# Mutating a minibinder against FosB

The target is the bacterial metallothiol transferase FosB.

Target sequence: MTIELDHTIVPSRSQVKSAKLLAELLGVSWAEKSVGPFSPVYINSGLTLDFQETDEEFPIYHVCFRVTEDEFDTILDRIKAAGIKYRSTLRGRMDMQINTAFGGRMIYWNEPDGHQWEMLTVSYARQES

Starting binder sequence: SKAKEAFKKLVEEIKGLSIEEQADKFLEFIKRFIKIRPGTDEEDLKEMLRRFARANKGVTDYEKLRNLFINALYVIEERGFIPLSDEVIDELQ

This is the structural model for those sequences.
């Protein structure tokens, strides 16, 4: 199977601010505008998040990024340096702790529009091989 | 609380058990004190509990394992398996 998710749209109150923030935390490229009215964040060579500014109500998204151990360390350092609170669980307190219950490391944080970002090094959403 | 006392006993019971047996004990605990959402495939939940037991092999400290298990319960809730209440979390702490 060679199907890949090429892009998806993330609603935002300020697409430039949202795209810039996420891209800087993850250490990936982004643009204020590229193809169409969106501010893209280039997650990897195959996936783009297109931030779309709107004044309409929108649902809160939850998106999880699978990262390497070295990327986890670097991204967490940037989160801390930015003064962003993070938590070990999706709905728990901002305990500034890492969840290791399933063998990897994972944390959650919110971006300004309330979307819930997550990063982890070992997926719990897929069966082990 | 009853849940806390049961978990303390569970931590002792799992010492020396296989991963499969530990997963069974954690599943029994969840079914007794938390309940599984209707329509849940119990084997999928049990596989998550095997992963929990495997990941924390060798952890014998009660408070450390309790905190790890609480963190696991939040993920299990996130995956839609259980209706985790703040009351149950408080009882375990």
């Amino acid at each position: 199977m060679t199907i890949e998710l090429d892009h998806t749209i993330v609603p935002s109150r300020s697409q430039v601010k949202s795209a810039k923030l996420l891209a800087e935390l993850l250490g990936v490229s982004w643009a204020e505008k590229s193809v169409g009215p969106f501010s893209p964040v280039y997650i990897n060579s195959g996936l783009t998040l297109d931030f779309q500014e709107t004044d309409e109500e929108f649902p809160i998204y939850h998106v999880c990024f699978r990262v390497t151990e070295d990327e986890f360390d670097t991204i967490l350092d940037r989160i801390k340096a930015a003064g962003i609170k993070y938590r070990s669980t999706l709905r728990g307190r901002m305990d500034m702790q890492i969840n290791t219950a399933f063998g990897g490391r994972m944390i959650y944080w919110n971006e300004p529009d309330g979307h819930q970002w997550e990063m982890l090094t070992v997926s719990y959403a897929r069966q082990e091989s | 609380s009853k849940a806390k006392e049961a978990f303390k006993k569970l931590v002792e019971e799992i010492k020396g058990l296989s991963i499969e047996e530990q997963a069974d004990k954690f599943l029994e605990f969840i079914k007794r004190f938390i309940k599984i959402r209707p329509g849940t495939d119990e084997e999928d939940l049990k596989e998550m509990l095997r992963r929990f037991a495997r990941a924390n092999k060798g952890v014998t400290d009660y408070e450390k394992l309790r905190n790890l298990f609480i963190n696991a319960l939040y993920v299990i809730e996130e995956r839609g398996f259980i209706p985790l209440s703040d009351e149950v979390i408080d009882e375990l702490q």

Every structure and outcome described here is a computed prediction, not an experimental measurement.

## Glu47 to Ile and Tyr74 to Ser

In the starting binder, Glu47 on helix 3 sits near the like-charged target Glu128, and Tyr74 on helix 4 rests against target Thr89 and Arg91. Once they become Ile and Ser, the predicted interaction is strengthened.

Ile47 grazes target Gln127, while Ser74 still touches target Thr89 and adds a hydrogen bond to the backbone of target Leu90. Reduced repulsion, the new bond or both may be responsible. This variant becomes the working design.

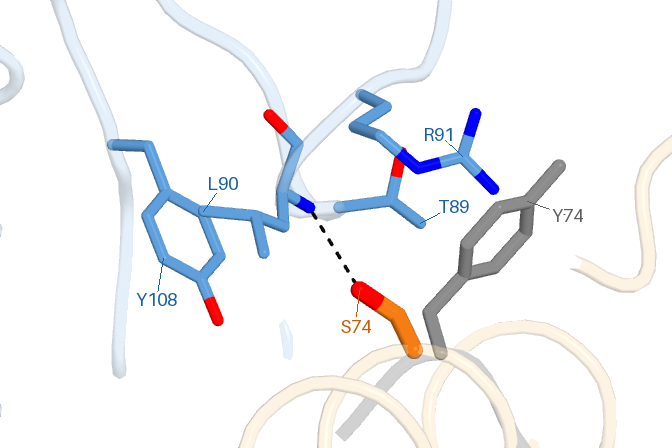
Tyr74 to Ser, with the old side chain gray, the new one orange, and target Thr89, Leu90, Arg91 and Tyr108 blue. Each close-up shows one of several predicted models, with close polar atoms joined by dashes; the text follows the consensus of the predictions, so the two can differ.

## Ser74 to Asp and Leu84 to His

Ser74 bonds to the target backbone, and Leu84, in a binder loop, touches target Arg91. Compared with the working design, the binder carrying Asp74 and His84 shows a large loss of predicted affinity.

Both replacements keep those contacts, but binder Arg51 loses its salt bridge to target Glu128. Burying a charge against target Leu90 may also be costly.

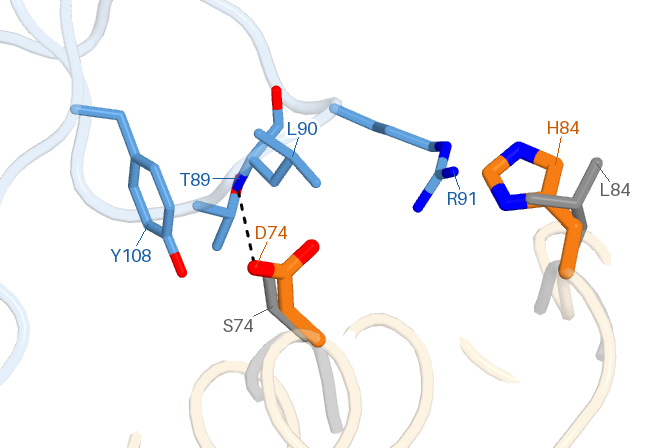
Ser74 to Asp and Leu84 to His, with target Thr89, Leu90 and Arg91.

## Asn56 to Leu and Val75 to Phe

Asn56 on helix 3 bonds to the backbone of target Ala101, and Val75 on helix 4 lies against target Phe102 and Tyr124. The net result of substituting Leu and Phe is much poorer predicted binding.

The binder cannot be placed reliably, so its contacts are unknown. Leucine cannot form a side-chain hydrogen bond, and phenylalanine may crowd the target's rings.

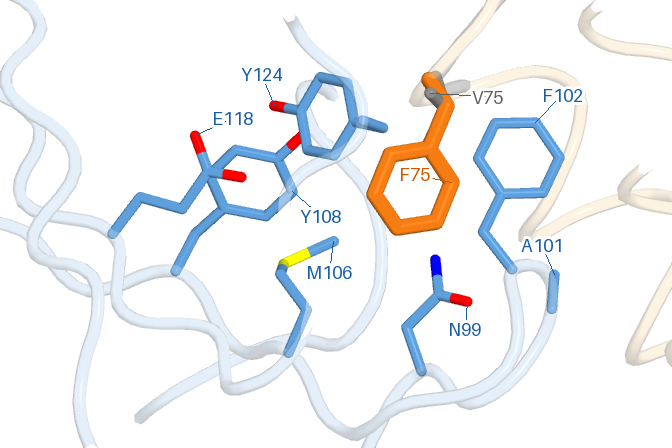
Val75 to Phe, with target Phe102, Met106 and Tyr124.

## Phe52 to Met, Glu77 to Ala and Glu78 to Asp

Phe52 on helix 3 covers target Ala101 and Phe102. On helix 4, Glu77 pairs with target Arg91, while Glu78 touches target His62 and Leu90 and hydrogen-bonds to target Tyr108 and Tyr124. The predicted outcome of the three mutations is a large loss of affinity.

Met52 and Asp78 only brush the target, and Ala77 makes no lasting contact. Loosening several sites together probably explains the loss.

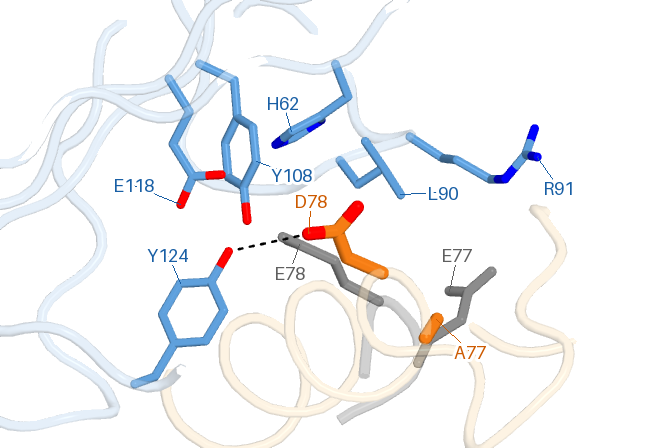
Glu78 to Asp and Glu77 to Ala, with target His62, Arg91, Tyr108 and Tyr124.

## Phe52 to Asn and Asn71 to Ser

Phe52 lies on target Ala101 and Phe102, while Asn71 on helix 4 bonds to target Ser88 and rests on target Asn99. Introduced into the working design, Asn52 and Ser71 produce a large loss in modelled binding.

Asn52 bonds to the backbone of target Ala101, but binder Asn56 stops doing so. Ser71 retains only a backbone bond to target Asn99. The smaller side chains appear to give up more than they add.

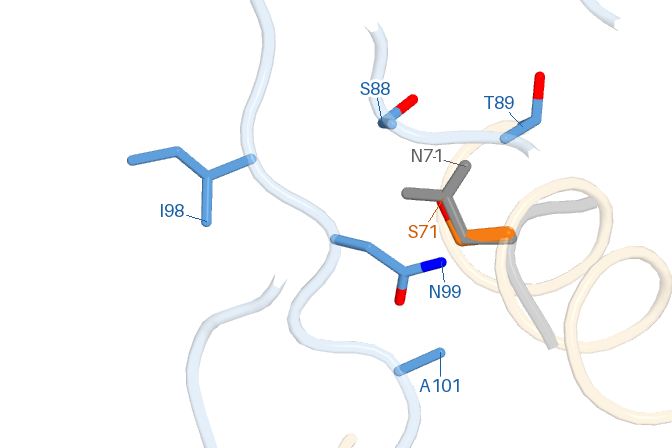
Asn71 to Ser, with target Ser88 and Asn99.

## Met48 to Leu, Ala72 to Met and Glu77 to Gln

Met48 on helix 3 and Ala72 on helix 4 both touch target Phe102, and Glu77 pairs with target Arg91. Once the three mutations are made, the predicted interaction is roughly preserved.

Leu48 and Met72 still meet the target ring, whereas Gln77 loses the salt bridge. That bridge seems dispensable, unless the other mutations compensate. The variant is not carried forward.

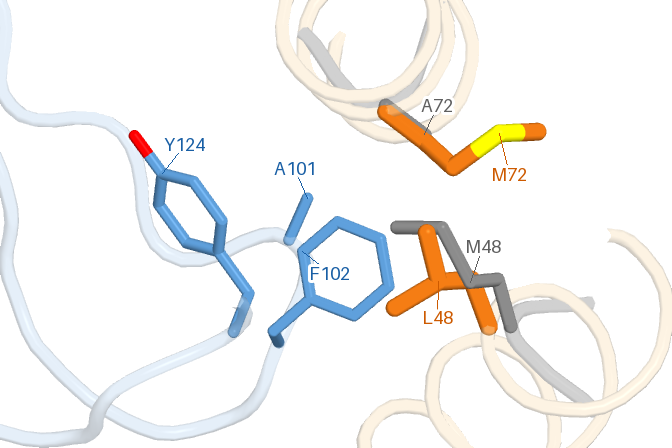
Ala72 to Met and Met48 to Leu, with target Ala101, Phe102 and Tyr124.

## Met48 to Ile and Ala72 to Val

The same two neighbors of target Phe102 now become Ile and Val. Compared with the working design, this binder shows a large loss of predicted affinity.

Both still touch the ring, but binder Phe52 loses contact with it, and binder Arg51 loses its salt bridge. Isoleucine and valine branch close to the backbone, which suits helices poorly and may displace neighbors.

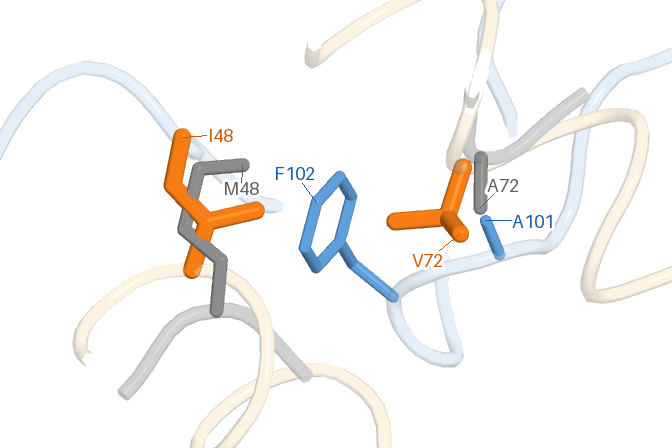
Ala72 to Val and Met48 to Ile, with target Ala101 and Phe102.

## Arg51 to Met and Asp86 to Pro

Arg51 on helix 3 bonds to the backbone of target Ser123 and Arg126 and pairs with target Glu128. Asp86 on helix 5 pairs with target Arg91. The net result of substituting Met and Pro is much poorer predicted binding.

Met51 touches target Phe102 and Gln127, and Pro86 has no stable partner. Nonpolar contact seems a poor replacement for the lost polar bonds.

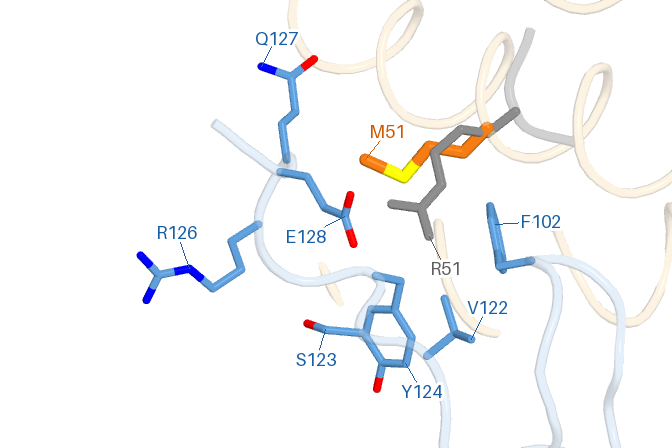
Arg51 to Met, with target Phe102, Ser123, Arg126 and Glu128.

## Phe52 to Ile, Leu84 to Trp and Asp86 to Pro

Phe52 contacts target Ala101 and Phe102, while Leu84 and Asp86 engage target Arg91. The predicted outcome of these mutations is a loss of affinity.

Trp84 keeps its contact and Pro86 does not. Ile52 still touches target Phe102, but binder Ala72 and Ile76 no longer do. The preceding variant shares Pro86 and fares worse, which hints that removing Arg51 matters there.

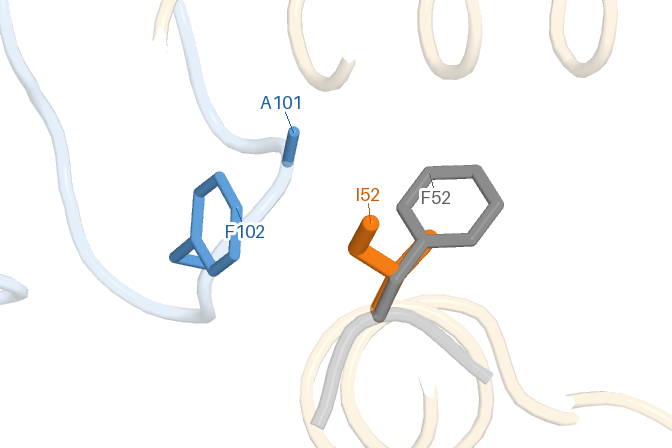
Phe52 to Ile, with target Ala101 and Phe102.

## Arg51 to Tyr and Asp86 to Glu

Arg51 holds the target's C-terminal segment, and Asp86 pairs with target Arg91. Introduced into the working design, Tyr51 and Glu86 produce a large loss in modelled binding.

No reliable binding geometry emerges. Glu86 conserves its charge, so Tyr51 is the likelier cause, though only on chemical grounds.

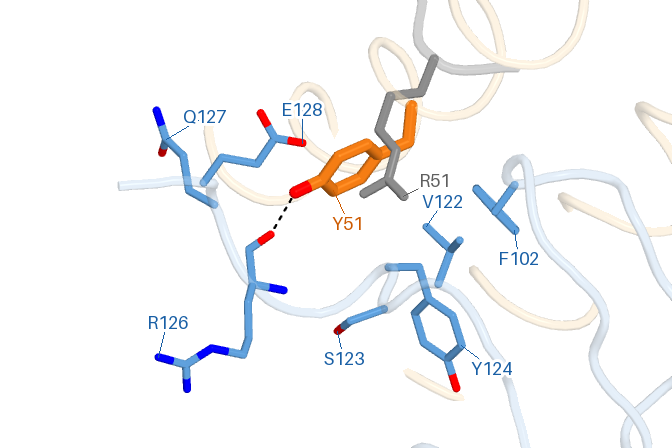
Arg51 to Tyr, with target Ser123, Arg126 and Glu128.

## Ile70 to Met, Glu78 to Asp and Leu84 to Val

Ile70 on helix 4 has no lasting target contact, Glu78 bonds to target Tyr108 and Tyr124, and Leu84 touches target Arg91. Once all three are mutated, the predicted interaction is severely undermined.

Met70 and Val84 behave like their predecessors. Asp78 bonds to target His62 and Tyr124, but misses target Tyr108 and packs less extensively. Aspartate, one methylene shorter, may lack the necessary reach.

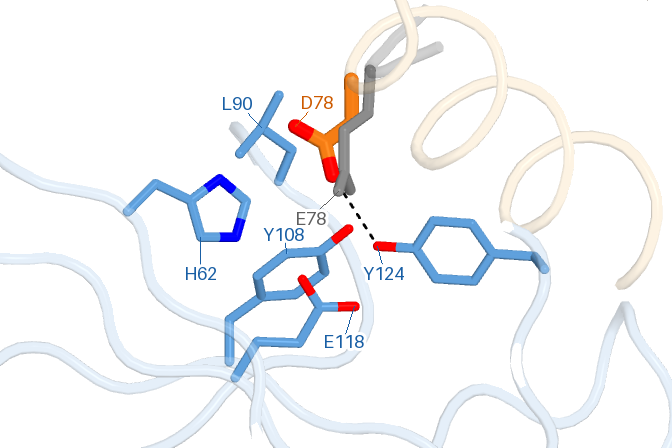
Glu78 to Asp, with target His62, Tyr108 and Tyr124.

## Ala55 to Leu, Asn71 to Gln and Asp86 to Gln

Ala55 on helix 3 touches target Phe102, Asn71 bonds to target Ser88 and Asn99, and Asp86 pairs with target Arg91. Compared with the working design, the binder carrying Leu55, Gln71 and Gln86 shows a gain in predicted affinity.

Leu55 offers target Phe102 a larger nonpolar surface. Gln71 trades target Ser88 for the backbone of target Ile98 and Thr100. Gln86 bonds to the backbone of target Arg93, whose side chain now pairs with binder Asp90. Any of these may contribute, and all three mutations enter the working design.

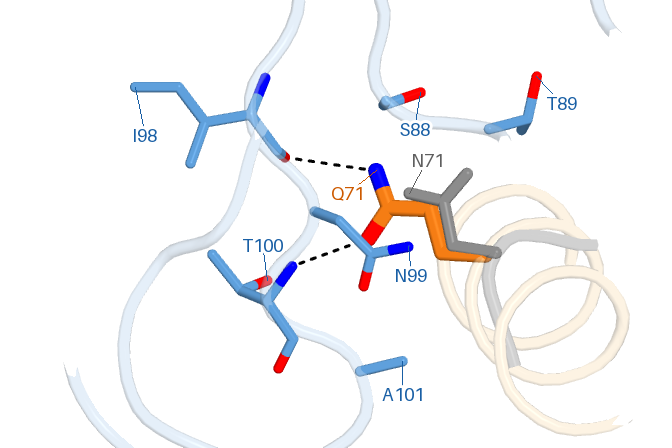
Asn71 to Gln, with target Ser88, Ile98, Asn99 and Thr100.

## Arg51 to Tyr, Leu55 to Ile and Glu78 to Asp

Arg51 holds the target's C-terminal segment, Leu55 touches target Phe102, and Glu78 bonds to target Tyr108 and Tyr124. The net result of mutating them is much poorer predicted binding.

Ile55 keeps its contact, and Asp78 keeps both bonds but packs less. Tyr51 bonds to the backbone of target Phe102, and target Glu128 loses its salt bridges to binder positions 51 and 54, plausibly part of the cost.

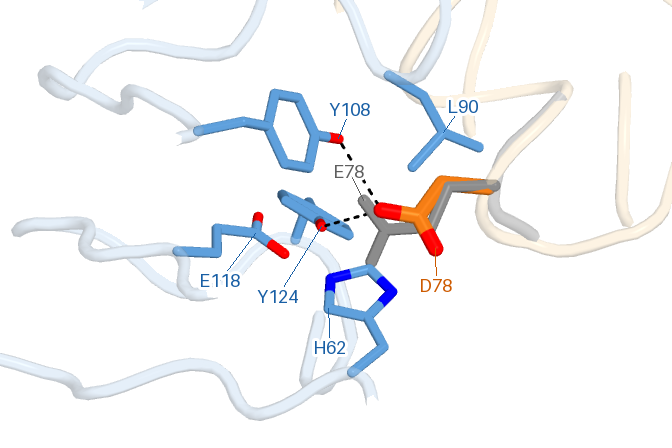
Glu78 to Asp, with target Leu90, Tyr108 and Tyr124.

## Ala72 to Glu and Gln86 to Met

Ala72 touches target Phe102, and Gln86 bonds to target Arg93. The predicted outcome of substituting Glu and Met is a large loss of affinity.

Glu72 merely skims target Ala101, and binder Met48 leaves target Phe102. Met86 rests on target Gly92 without a hydrogen bond. Both the missing bond and a charge in a nonpolar cluster could hurt.

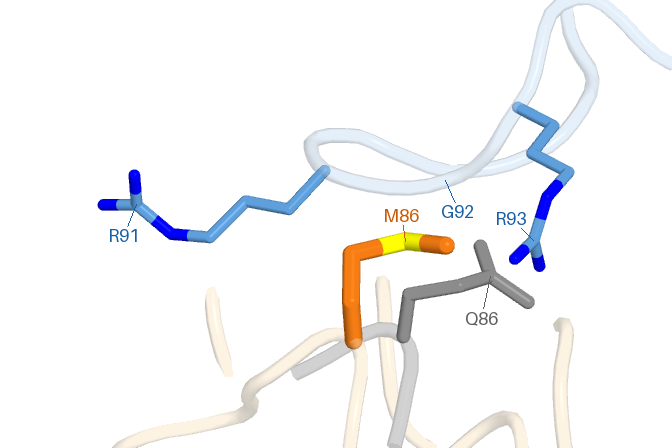
Gln86 to Met, with target Arg91, Gly92 and Arg93.

## Ala72 to Leu and Arg79 to Met

Ala72 adjoins target Phe102, and Arg79 on helix 4 lies along target Tyr124 and Ala125. Introduced into the working design, Leu72 and Met79 produce a large loss in modelled binding.

Leu72 keeps its contact, and Met79 loses only target Ala125. These small changes do not explain the result.

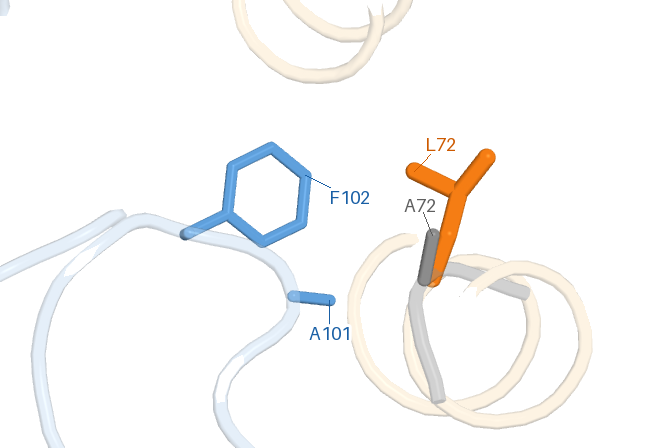
Ala72 to Leu, with target Ala101 and Phe102.

## Arg54 to Gln, Glu78 to Thr and Asp90 to Glu

Arg54 on helix 3 pairs with target Glu128, Glu78 bonds to target Tyr108 and Tyr124, and Asp90 on helix 5 pairs with target Arg93. Once these mutations are made, the predicted interaction is severely undermined.

Both salt bridges disappear, and Thr78 touches only target Leu90. Binder Gln86 also loses its hydrogen bond, so the damage is probably shared among sites.

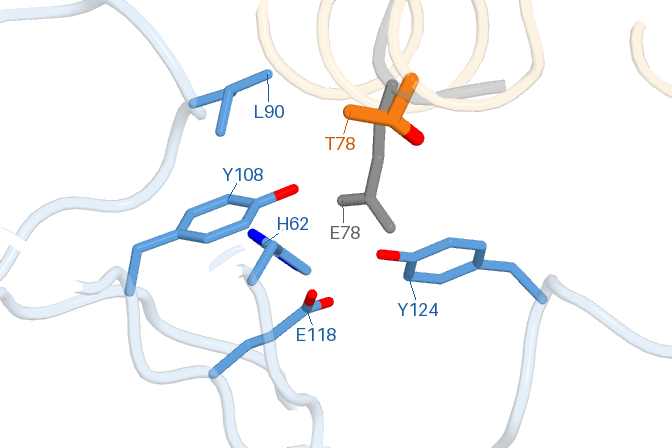
Glu78 to Thr, with target Leu90, Tyr108 and Tyr124.

## Ile76 to Gln and Glu77 to Lys

On helix 4, Ile76 grazes target Phe102, while Glu77 touches target Leu90 and pairs with target Arg91. Compared with the working design, the binder carrying Gln76 and Lys77 shows a large loss of predicted affinity.

The modelled complex is too uncertain to interpret. Lys77 might repel target Arg91, and Gln76 might disturb nonpolar packing.

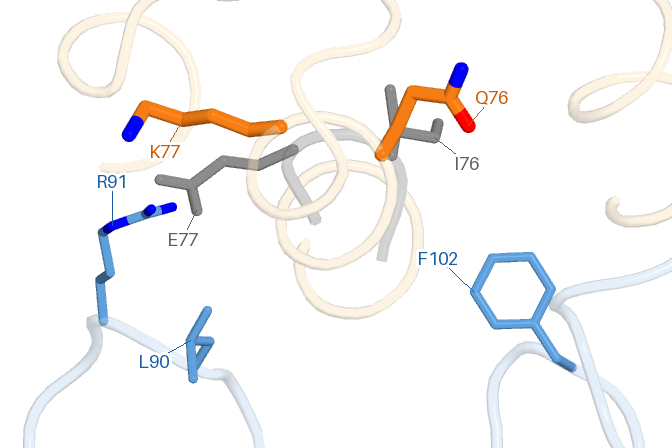
Glu77 to Lys and Ile76 to Gln, with target Leu90, Arg91 and Phe102.

## Arg51 to Lys, Arg54 to Glu and Ala72 to Phe

Both arginines pair with target Glu128, and Ala72 touches target Phe102. The net result of substituting Lys, Glu and Phe is much poorer predicted binding.

Lys51 keeps its charge but none of arginine's polar contacts, and Glu54 disengages. Phe72 meets target Phe102 while binder Phe52 loses it. Lost bonds and crowding may both contribute.

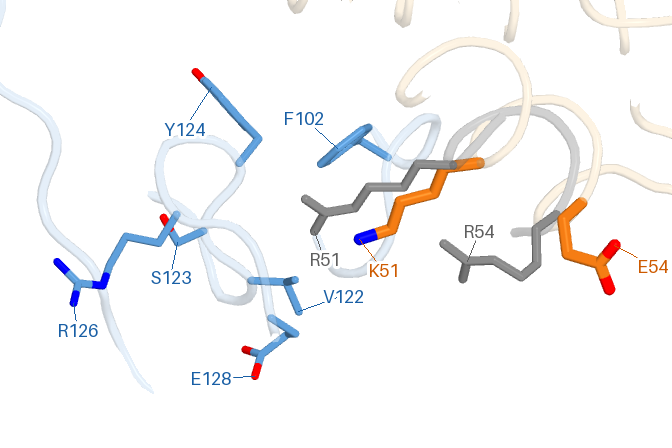
Arg51 to Lys and Arg54 to Glu, with target Ser123, Arg126 and Glu128.

## The final design

The best design carries Glu47 to Ile, Tyr74 to Ser, Ala55 to Leu, Asn71 to Gln and Asp86 to Gln. It is predicted to bind far better than the starting binder, with a confidently modelled interface.

Final binder sequence: SKAKEAFKKLVEEIKGLSIEEQADKFLEFIKRFIKIRPGTDEEDLKIMLRRFARLNKGVTDYEKLRNLFIQALSVIEERGFIPLSQEVIDELQ

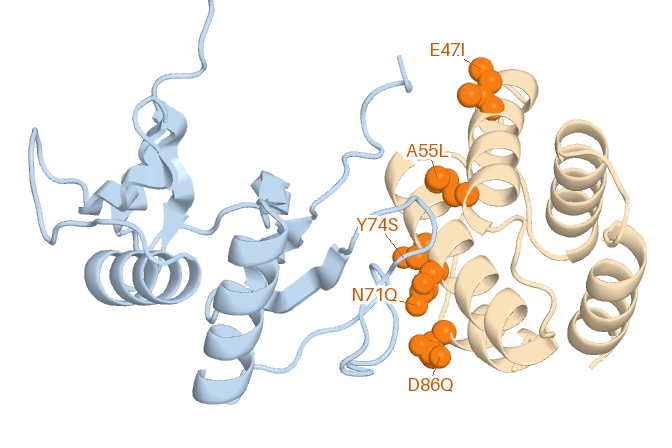
The final complex, with the target pale blue, the binder pale orange and the mutated side chains as orange spheres.

## What FosB asks of a binder

Because every variant combines mutations, preferences at single positions are inferences. The predictions favor a nonpolar cluster around target Phe102, built from binder Met48, Phe52, Leu55, Ala72 and Val75. Leu48 with Met72 is tolerated, so size alone does not govern position 72, although variants with Val, Leu, Phe or Glu there fare much worse.

They also favor long polar side chains as anchors: binder Arg51 and Arg54 at the target's C-terminal segment, and binder Glu78 at target Tyr108 and Tyr124. The target's loop backbones suit neutral hydrogen-bonding partners, here binder Asn56, Gln71, Ser74 and Gln86. Binder Glu77 and Asp90 complement target Arg91 and Arg93, though neutral Gln77 is tolerated.

The predictions argue against replacing binder Arg51 or Phe52, shortening binder Glu78, putting a charge in the nonpolar cluster, or setting a like charge beside target Glu128 or Arg91.